User: The target is a DUF4326 domain-containing protein from Chloroflexota, possibly just one domain of it.

Target sequence: MCSITNFKRYGSIQALNQAFGDHWVYIGRANSYAGLEQSPLANPFKVKDFGGRGRTLPHYRRWLWERIQAGDEVILNALKAIADDTVLVCWCKPGPCHGDVVKAAAAWVRNQTDA

Starting nanobody, numbered sequentially: QVQLQESGGGLVQPGGSLRLSCAASGSTRSISVMGWYRQAPGKQREQVATIRFLGRTNYADSVKGRFTISRDNAKNTVYLQMNSLKPEDTAVYYCNAELYEDFEYKEESWGQGTQVTVSS

Backbone model:
Amino acid sequence: MCSITNFKRYGSIQALNQAFGDHWVYIGRANSYAGLEQSPLANPFKVKDFGGRGRTLPHYRRWLWERIQAGDEVILNALKAIADDTVLVCWCKPGPCHGDVVKAAAAWVRNQTDA
Amino acid sequence: QVQLQESGGGLVQPGGSLRLSCAASGSTRSISVMGWYRQAPGKQREQVATIRFLGRTNYADSVKGRFTISRDNAKNTVYLQMNSLKPEDTAVYYCNAELYEDFEYKEESWGQGTQVTVSS
């Protein structure tokens, strides 16, 4: 079962590497202060446009589903890199988080792919 | 809604080969799993082979090594190559598609079936 953590709990890429080695994946938007590049799995739906973080998630879920069904290789490769022991790194937890959708999508993709 | 049309059944001698085809039409982007099931007279329908959207396959133990499922995504068509056929493979073969939306199972669709008879 992959887990989700907030980047703030570790504060740096070095701290994440010390905690998890190479078993973590960033899933957020670009953040130059943290040295984090945009994830293809970042939530494109802005909280301000939908009235709350939890309210973006149905739109993100549908968007991600549609990208997968269209055969988007960038999205598919990103999801295939997520294993059951991967730590997903976001800025959202403990609040509502698109990482929960990413967990479900990665599990679905693994179930659809050769072992 | 997805519609499934099977073809390729027939009469064959033991040790022979047949290739079944299943063409899907309609809302085919909802299809996450396609597969073949079979039902012999007086028996329950059983899974033979499945192929998932991203290529994962599964086979019944009784057909492993003899049957191969494959997919042509451009044609929305799934094939079952049946080699080394045995009399116990005699059945009506049904195509099945499982439809998903938003990572959740929604429904399934069945073809009308095609007869395979293996007899000397």
């Amino acid at each position: 079962m992959c887990s989700i953590t907030n980047f703030k709990r570790y504060g740096s890429i070095q701290a994440l590497n010390q905690a998890f080695g190479d078993h973590w994946v960033y899933i957020g938007r670009a953040n130059s202060y943290a040295g984090l590049e945009q994830s293809p799995l970042a939530n494109p739906f802005k909280v301000k446009d939908f009235g709350g973080r939890g309210r973006t998630l149905p739109h993100y879920r549908r968007w991600l589903w549609e990208r997968i069904q269209a055969g988007d290789e960038v999205i598919l490769n990103a999801l295939k890199a997520i294993a059951d022991d991967t730590v997903l790194v976001c800025w959202c937890k403990p609040g509502p988080c698109h990482g929960d959708v990413v967990k479900a999508a990665a599990a679905w993709v693994r179930n659809q792919t050769d072992a | 809604q997805v519609q499934l049309q099977e073809s390729g059944g027939g009469l064959v001698q033991p040790g022979g080969s047949l290739r079944l085809s299943c063409a899907a039409s309609g809302s085919t982007r909802s299809i996450s799993v396609m597969g073949w099931y079979r039902q012999a007279p007086g028996k329950q329908r059983e899974q033979v082979a499945t192929i998932r959207f991203l290529g994962r396959t599964n086979y019944a133990d009784s057909v492993k090594g003899r049957f191969t499922i494959s997919r042509d995504n451009a044609k929305n068509t799934v094939y079952l190559q049946m080699n080394s056929l045995k009399p116990e493979d005699t059945a009506v073969y049904y195509c099945n598609a499982e439809l998903y939306e938003d990572f959740e199972y929604k429904e399934e669709s069945w073809g009308q079936g095609t007869q395979v008879t293996v007899s000397s």

Model: All structures and outcomes here are computed predictions, untested by experiment.

User: The binder's F53, in CDR2, touches target Q69 and W108, and its backbone hydrogen-bonds to Q112. Does binding survive F53→V intact?

Model: No, predicted binding weakens. Valine keeps W108 and the hydrogen bond but loses Q69, probably because it lacks the ring's reach.

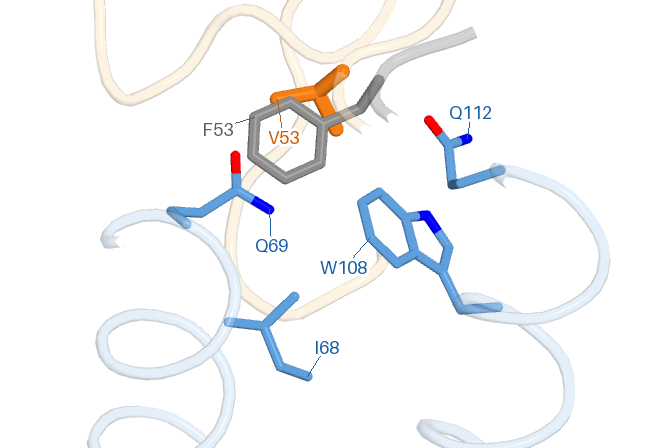
F53→V near target Q69 and W108, with the old side chain gray, the new orange and the target blue. These views use one predicted model apiece and draw its polar contacts as dashes; the text goes by what most predictions agree on, which may be fewer bonds.

User: Binder R56 contacts target Q112 and T113, while D102 touches R61 and forms a salt bridge with R62. Claim: the R56→K, D102→Q variant and the starting design bind about equally. True or false?

Model: False; the variant is predicted to bind better and becomes the current lead. K56 adds target D114. Q102 trades the salt bridge for packing against R62 and W65 and a backbone hydrogen bond to R61. Broader contact may help, though either substitution could be responsible.

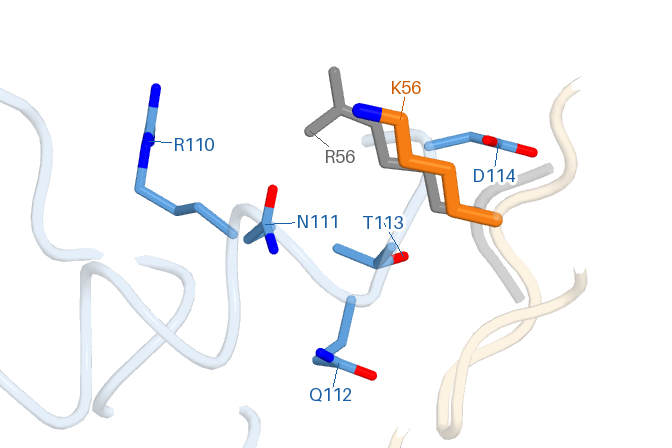
R56→K beside target Q112, T113 and D114.

User: Y100, in CDR3, rests against target W65 and W108. Is this binder improved by Y100→I?

Model: It appears not; predicted binding worsens greatly. Isoleucine touches only W65, and three backbone hydrogen bonds disappear elsewhere. The broad ring may brace both loops against the target.

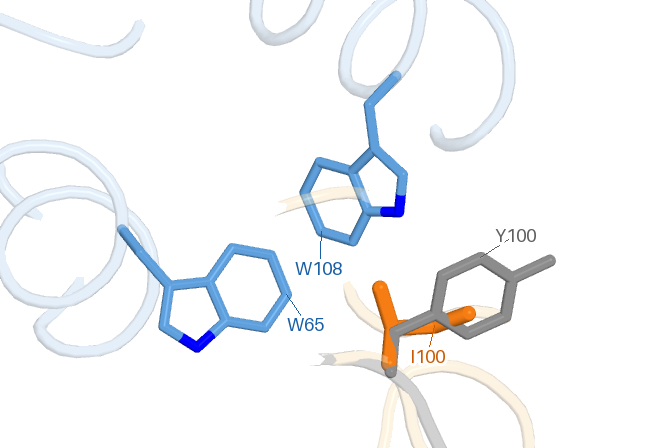
Y100→I beside target W65 and W108.

User: Binder Q102 contacts target R61, R62 and W65, and F103 nestles among R61, L64, W65, I68, A105 and W108. Does binding survive Q102→D with F103→Y intact?

Model: No, it weakens in the model. D102 keeps only the backbone bond to R61, and Y103 loses L64. Reduced packing or a hydroxyl in a greasy pocket could explain it.

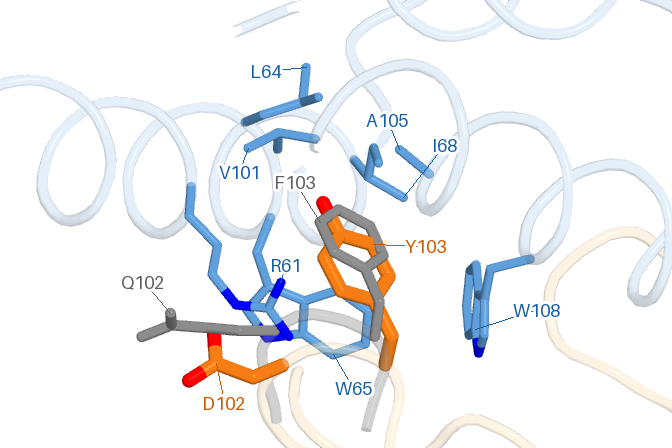
Q102→D and F103→Y near target R61, L64, W65 and W108.

User: Binder T57 grazes target D114, and F103 fills that pocket. Claim: the T57→Y, F103→L variant and the current lead bind about equally. True or false?

Model: False; the variant is expected to bind worse. Y57 still only grazes D114, while L103 gains target A104 but loses R61, L64 and I68. Leucine may underfill the pocket, though its effect isn't isolated.

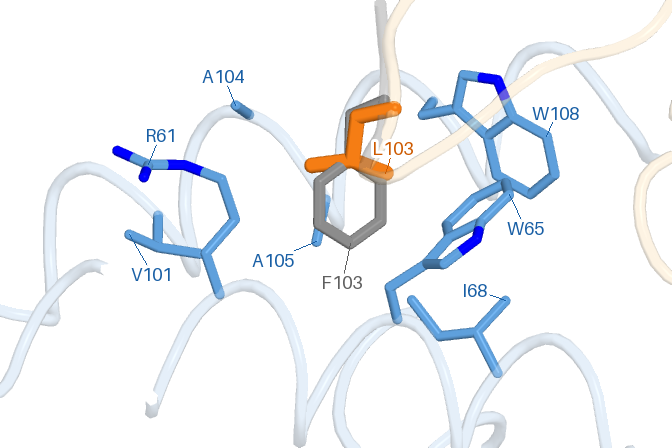
F103→L among target W65, A104, A105 and W108.

User: Binder L54 lies against target V109, Q112 and T113. Is this binder improved by L54→G together with the pocket substitution F103→Y?

Model: It appears not; modelled binding worsens. Glycine keeps a backbone bond to Q112 but has no side chain to pack, and Y103 again loses L64. Either loss could matter.

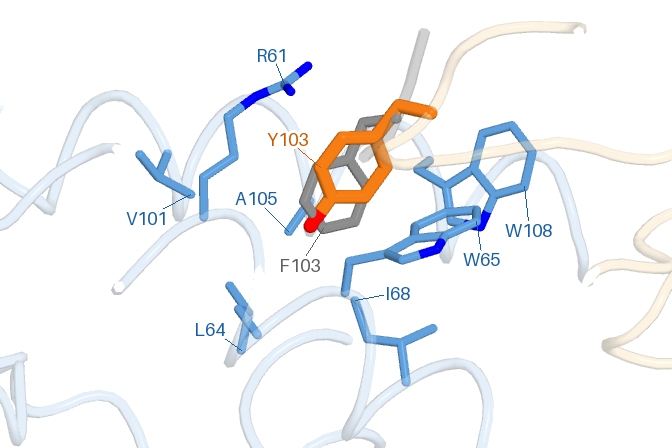
F103→Y among target L64, W65, I68 and W108.

User: S32, in CDR1, touches target W108. Does binding survive S32→I intact?

Model: Yes, and it is predicted to improve, making this the current lead. Isoleucine reaches both W65 and W108, whose rings probably suit a nonpolar neighbor. Binder R29 and R52 gain hydrogen bonds to Q69 and Q112, while F53 shifts from W108 to I68.

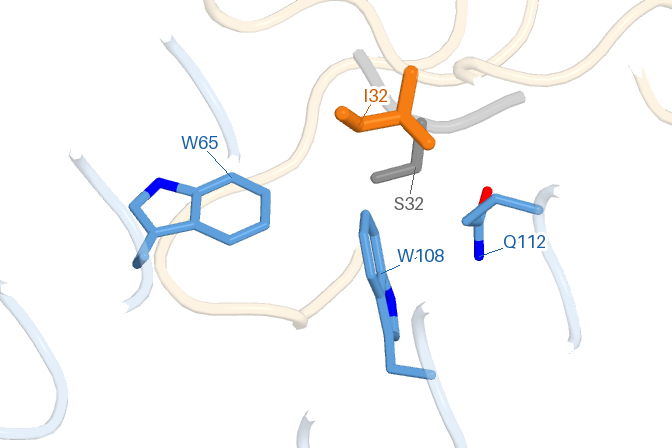
S32→I beside target W65 and W108.

User: Binder T57 only brushes target D114. Claim: the T57→R variant and the current lead bind about equally. True or false?

Model: True, about equally in the prediction, so the lead stays. R57 gains a backbone hydrogen bond to D114 but no salt bridge, suggesting this peripheral side chain matters little.

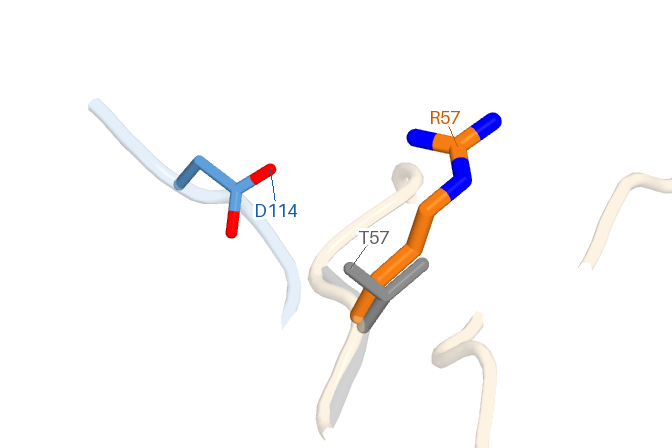
T57→R beside target D114.

User: Binder G55 bonds backbone to backbone with target Q112, and E101 skims W65. Is this binder improved by G55→T with E101→D?

Model: It appears not; computed binding worsens sharply. D101 gains a salt bridge with target R62, but T55 loses the backbone bond. The loop may need glycine's flexibility, though neither substitution is tried alone.

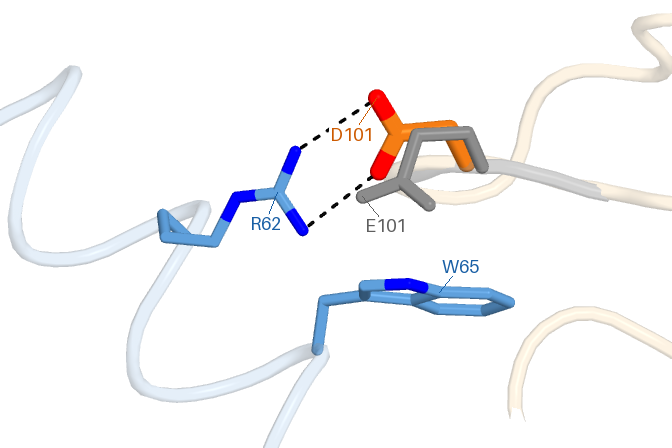
E101→D near target R62 and W65.

User: Binder I32 touches both target tryptophans, and K56 contacts N111 through D114. Does binding survive I32→N with K56→R intact?

Model: No, predicted binding weakens. N32 loses W65, and R56 loses D114. A polar amide probably suits the tryptophans less well, but this pair cannot settle the cause.

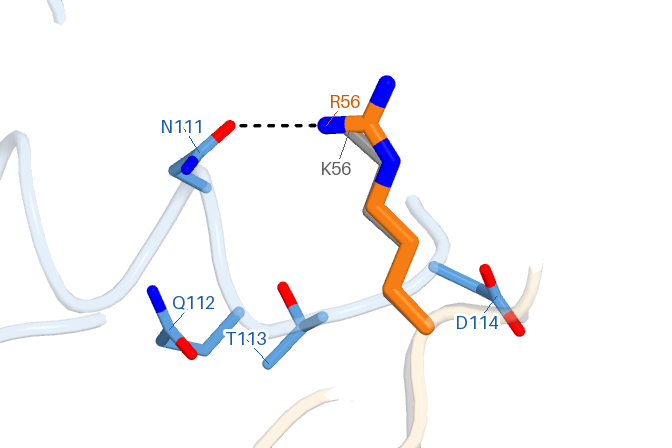
K56→R beside target N111, Q112, T113 and D114.

User: Binder R52 lies along target Q112 and hydrogen-bonds to it. Claim: the R52→Q variant and the current lead bind about equally. True or false?

Model: False; the variant binds far worse in the model. Glutamine still touches Q112 but loses the hydrogen bond, which may require arginine's length and guanidinium group.

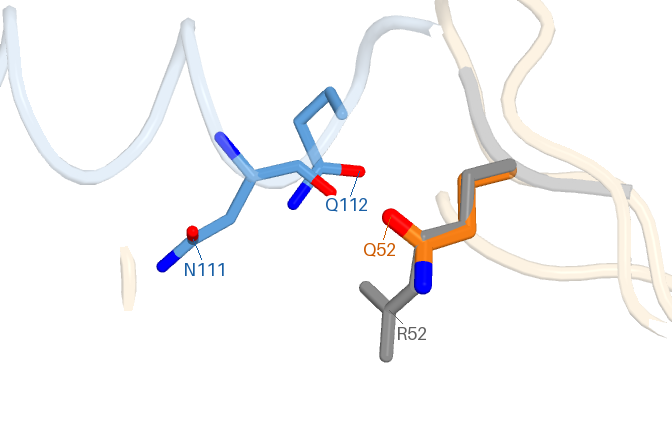
R52→Q near target N111 and Q112.

User: Is this binder improved by R52→A, at that same contact with target Q112?

Model: It appears not; predicted binding is much worse. Alanine also touches Q112 without the hydrogen bond, so contact alone seems insufficient.

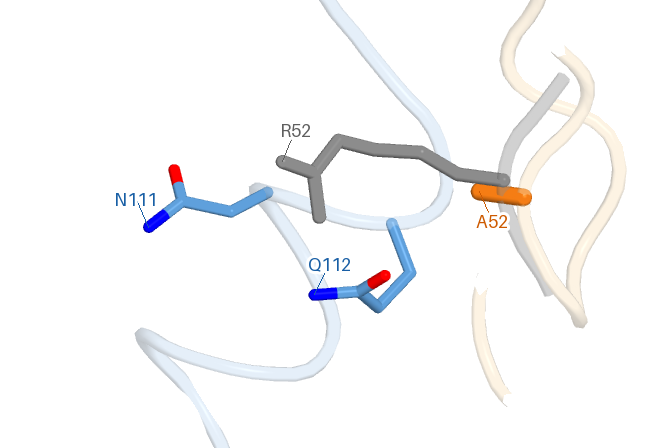
R52→A near target N111 and Q112.

User: In the current lead, I32 meets target W65 and W108, and R52 bonds to Q112. Does binding survive I32→N with R52→S intact?

Model: No, it is predicted to weaken greatly. Both new residues hydrogen-bond to Q112, but N32 loses W65, and binder L54 and G55 lose their backbone bonds. Short polar groups apparently cannot replace this pair.

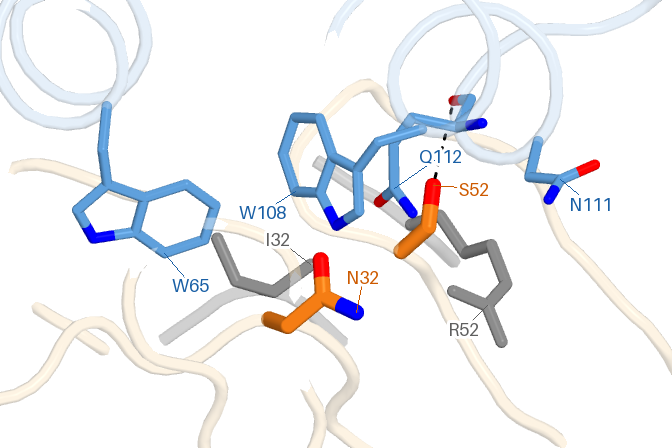
I32→N and R52→S near target W65, W108 and Q112.

User: Binder L54 now sits against target L76, Q112 and T113. Claim: the L54→Q variant and the current lead bind about equally. True or false?

Model: False; the variant is expected to bind worse. Glutamine keeps those contacts and adds a hydrogen bond to target K80, so contacts don't explain the drop. The site may prefer a nonpolar side chain.

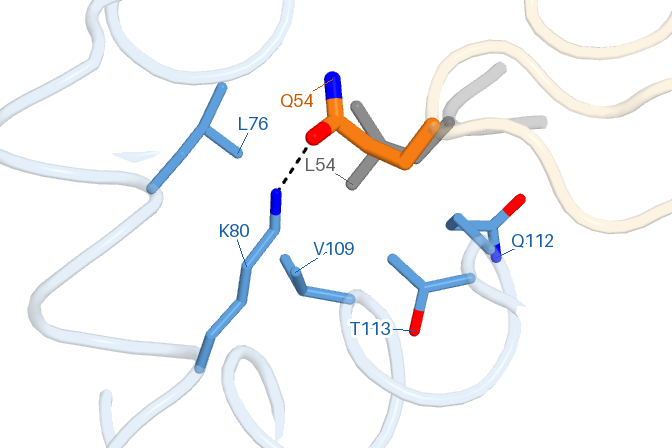
L54→Q among target L76, K80, Q112 and T113.

User: Binder R29 touches target Q69, and Q102 hydrogen-bonds to R61 while contacting R62 and W65. Is this binder improved by R29→T with Q102→Y?

Model: It appears not; modelled binding worsens. T29 keeps only a backbone bond to Q69, and Y102 moves a hydrogen bond from R61 to R62. Either change could be costly.

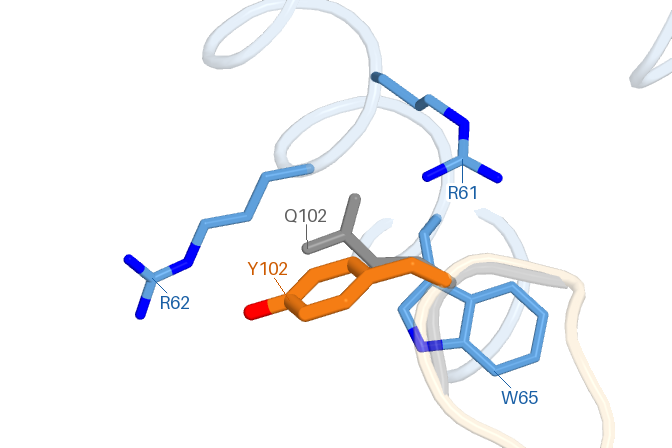
Q102→Y beside target R61, R62 and W65.

User: Binder R29 leans on target Q69, and F53 on I68 and Q112. Does binding survive R29→E with F53→V intact?

Model: No, predicted binding falls steeply. E29 retains just the backbone bond to Q69, and V53 loses I68. Valine's short reach probably hurts again, and the charge reversal may add to it.

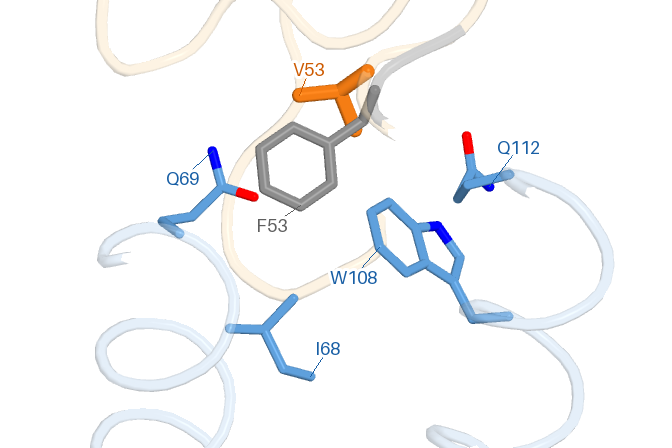
F53→V near target I68, Q69 and Q112.

User: Binder K56 bonds to target N111 and Q112 and touches T113 and D114. Claim: the K56→R variant and the current lead bind about equally. True or false?

Model: True, about equally by prediction, and the lead stays. Arginine loses D114 but keeps both bonds. This suggests that D102→Q drove the earlier gain alongside R56→K, and I32→N the loss alongside K56→R.

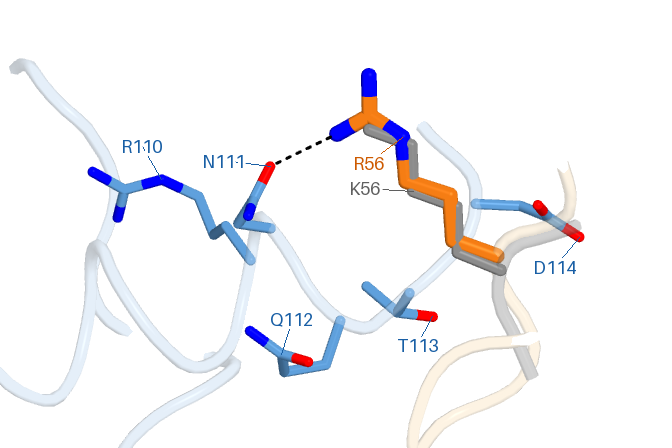
K56→R beside target N111, Q112, T113 and D114.

User: Which design comes out best, and what does this target want?

Model: The best carries S32→I, R56→K and D102→Q. It is predicted to bind far better than the start, with moderate confidence in the interface.

Final sequence: QVQLQESGGGLVQPGGSLRLSCAASGSTRSIIVMGWYRQAPGKQREQVATIRFLGKTNYADSVKGRFTISRDNAKNTVYLQMNSLKPEDTAVYYCNAELYEQFEYKEESWGQGTQVTVSS

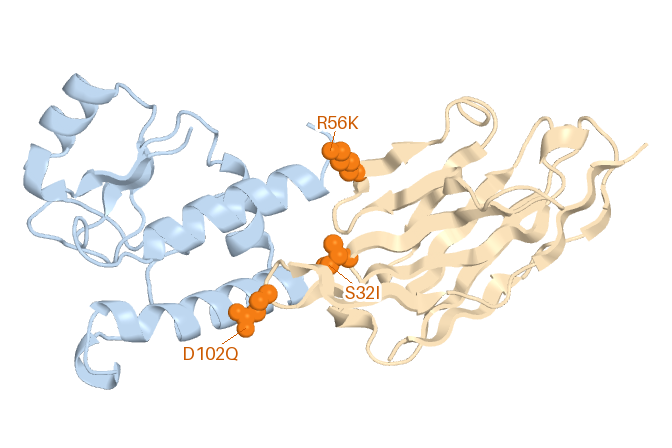
The final complex, with the target pale blue, the binder pale orange and the changed side chains as orange spheres.

The predictions favor nonpolar and aromatic cover for the target's helical patch around W65, I68 and W108, supplied by binder I32, F53, Y100 and probably F103. Beside target R61 and R62, they lean toward neutral glutamine at 102 over aspartate.

Along target N111 to D114, they favor arginine at binder position 52, leucine at 54 and probably glycine at 55, with the backbone bonds to Q112 preserved. Position 56 accepts lysine or arginine, and 57 threonine or arginine.

They argue against shortening R52, replacing the rings at 53 or 100 with smaller branched side chains, and putting polar residues at 32 or 54, even when a new hydrogen bond forms.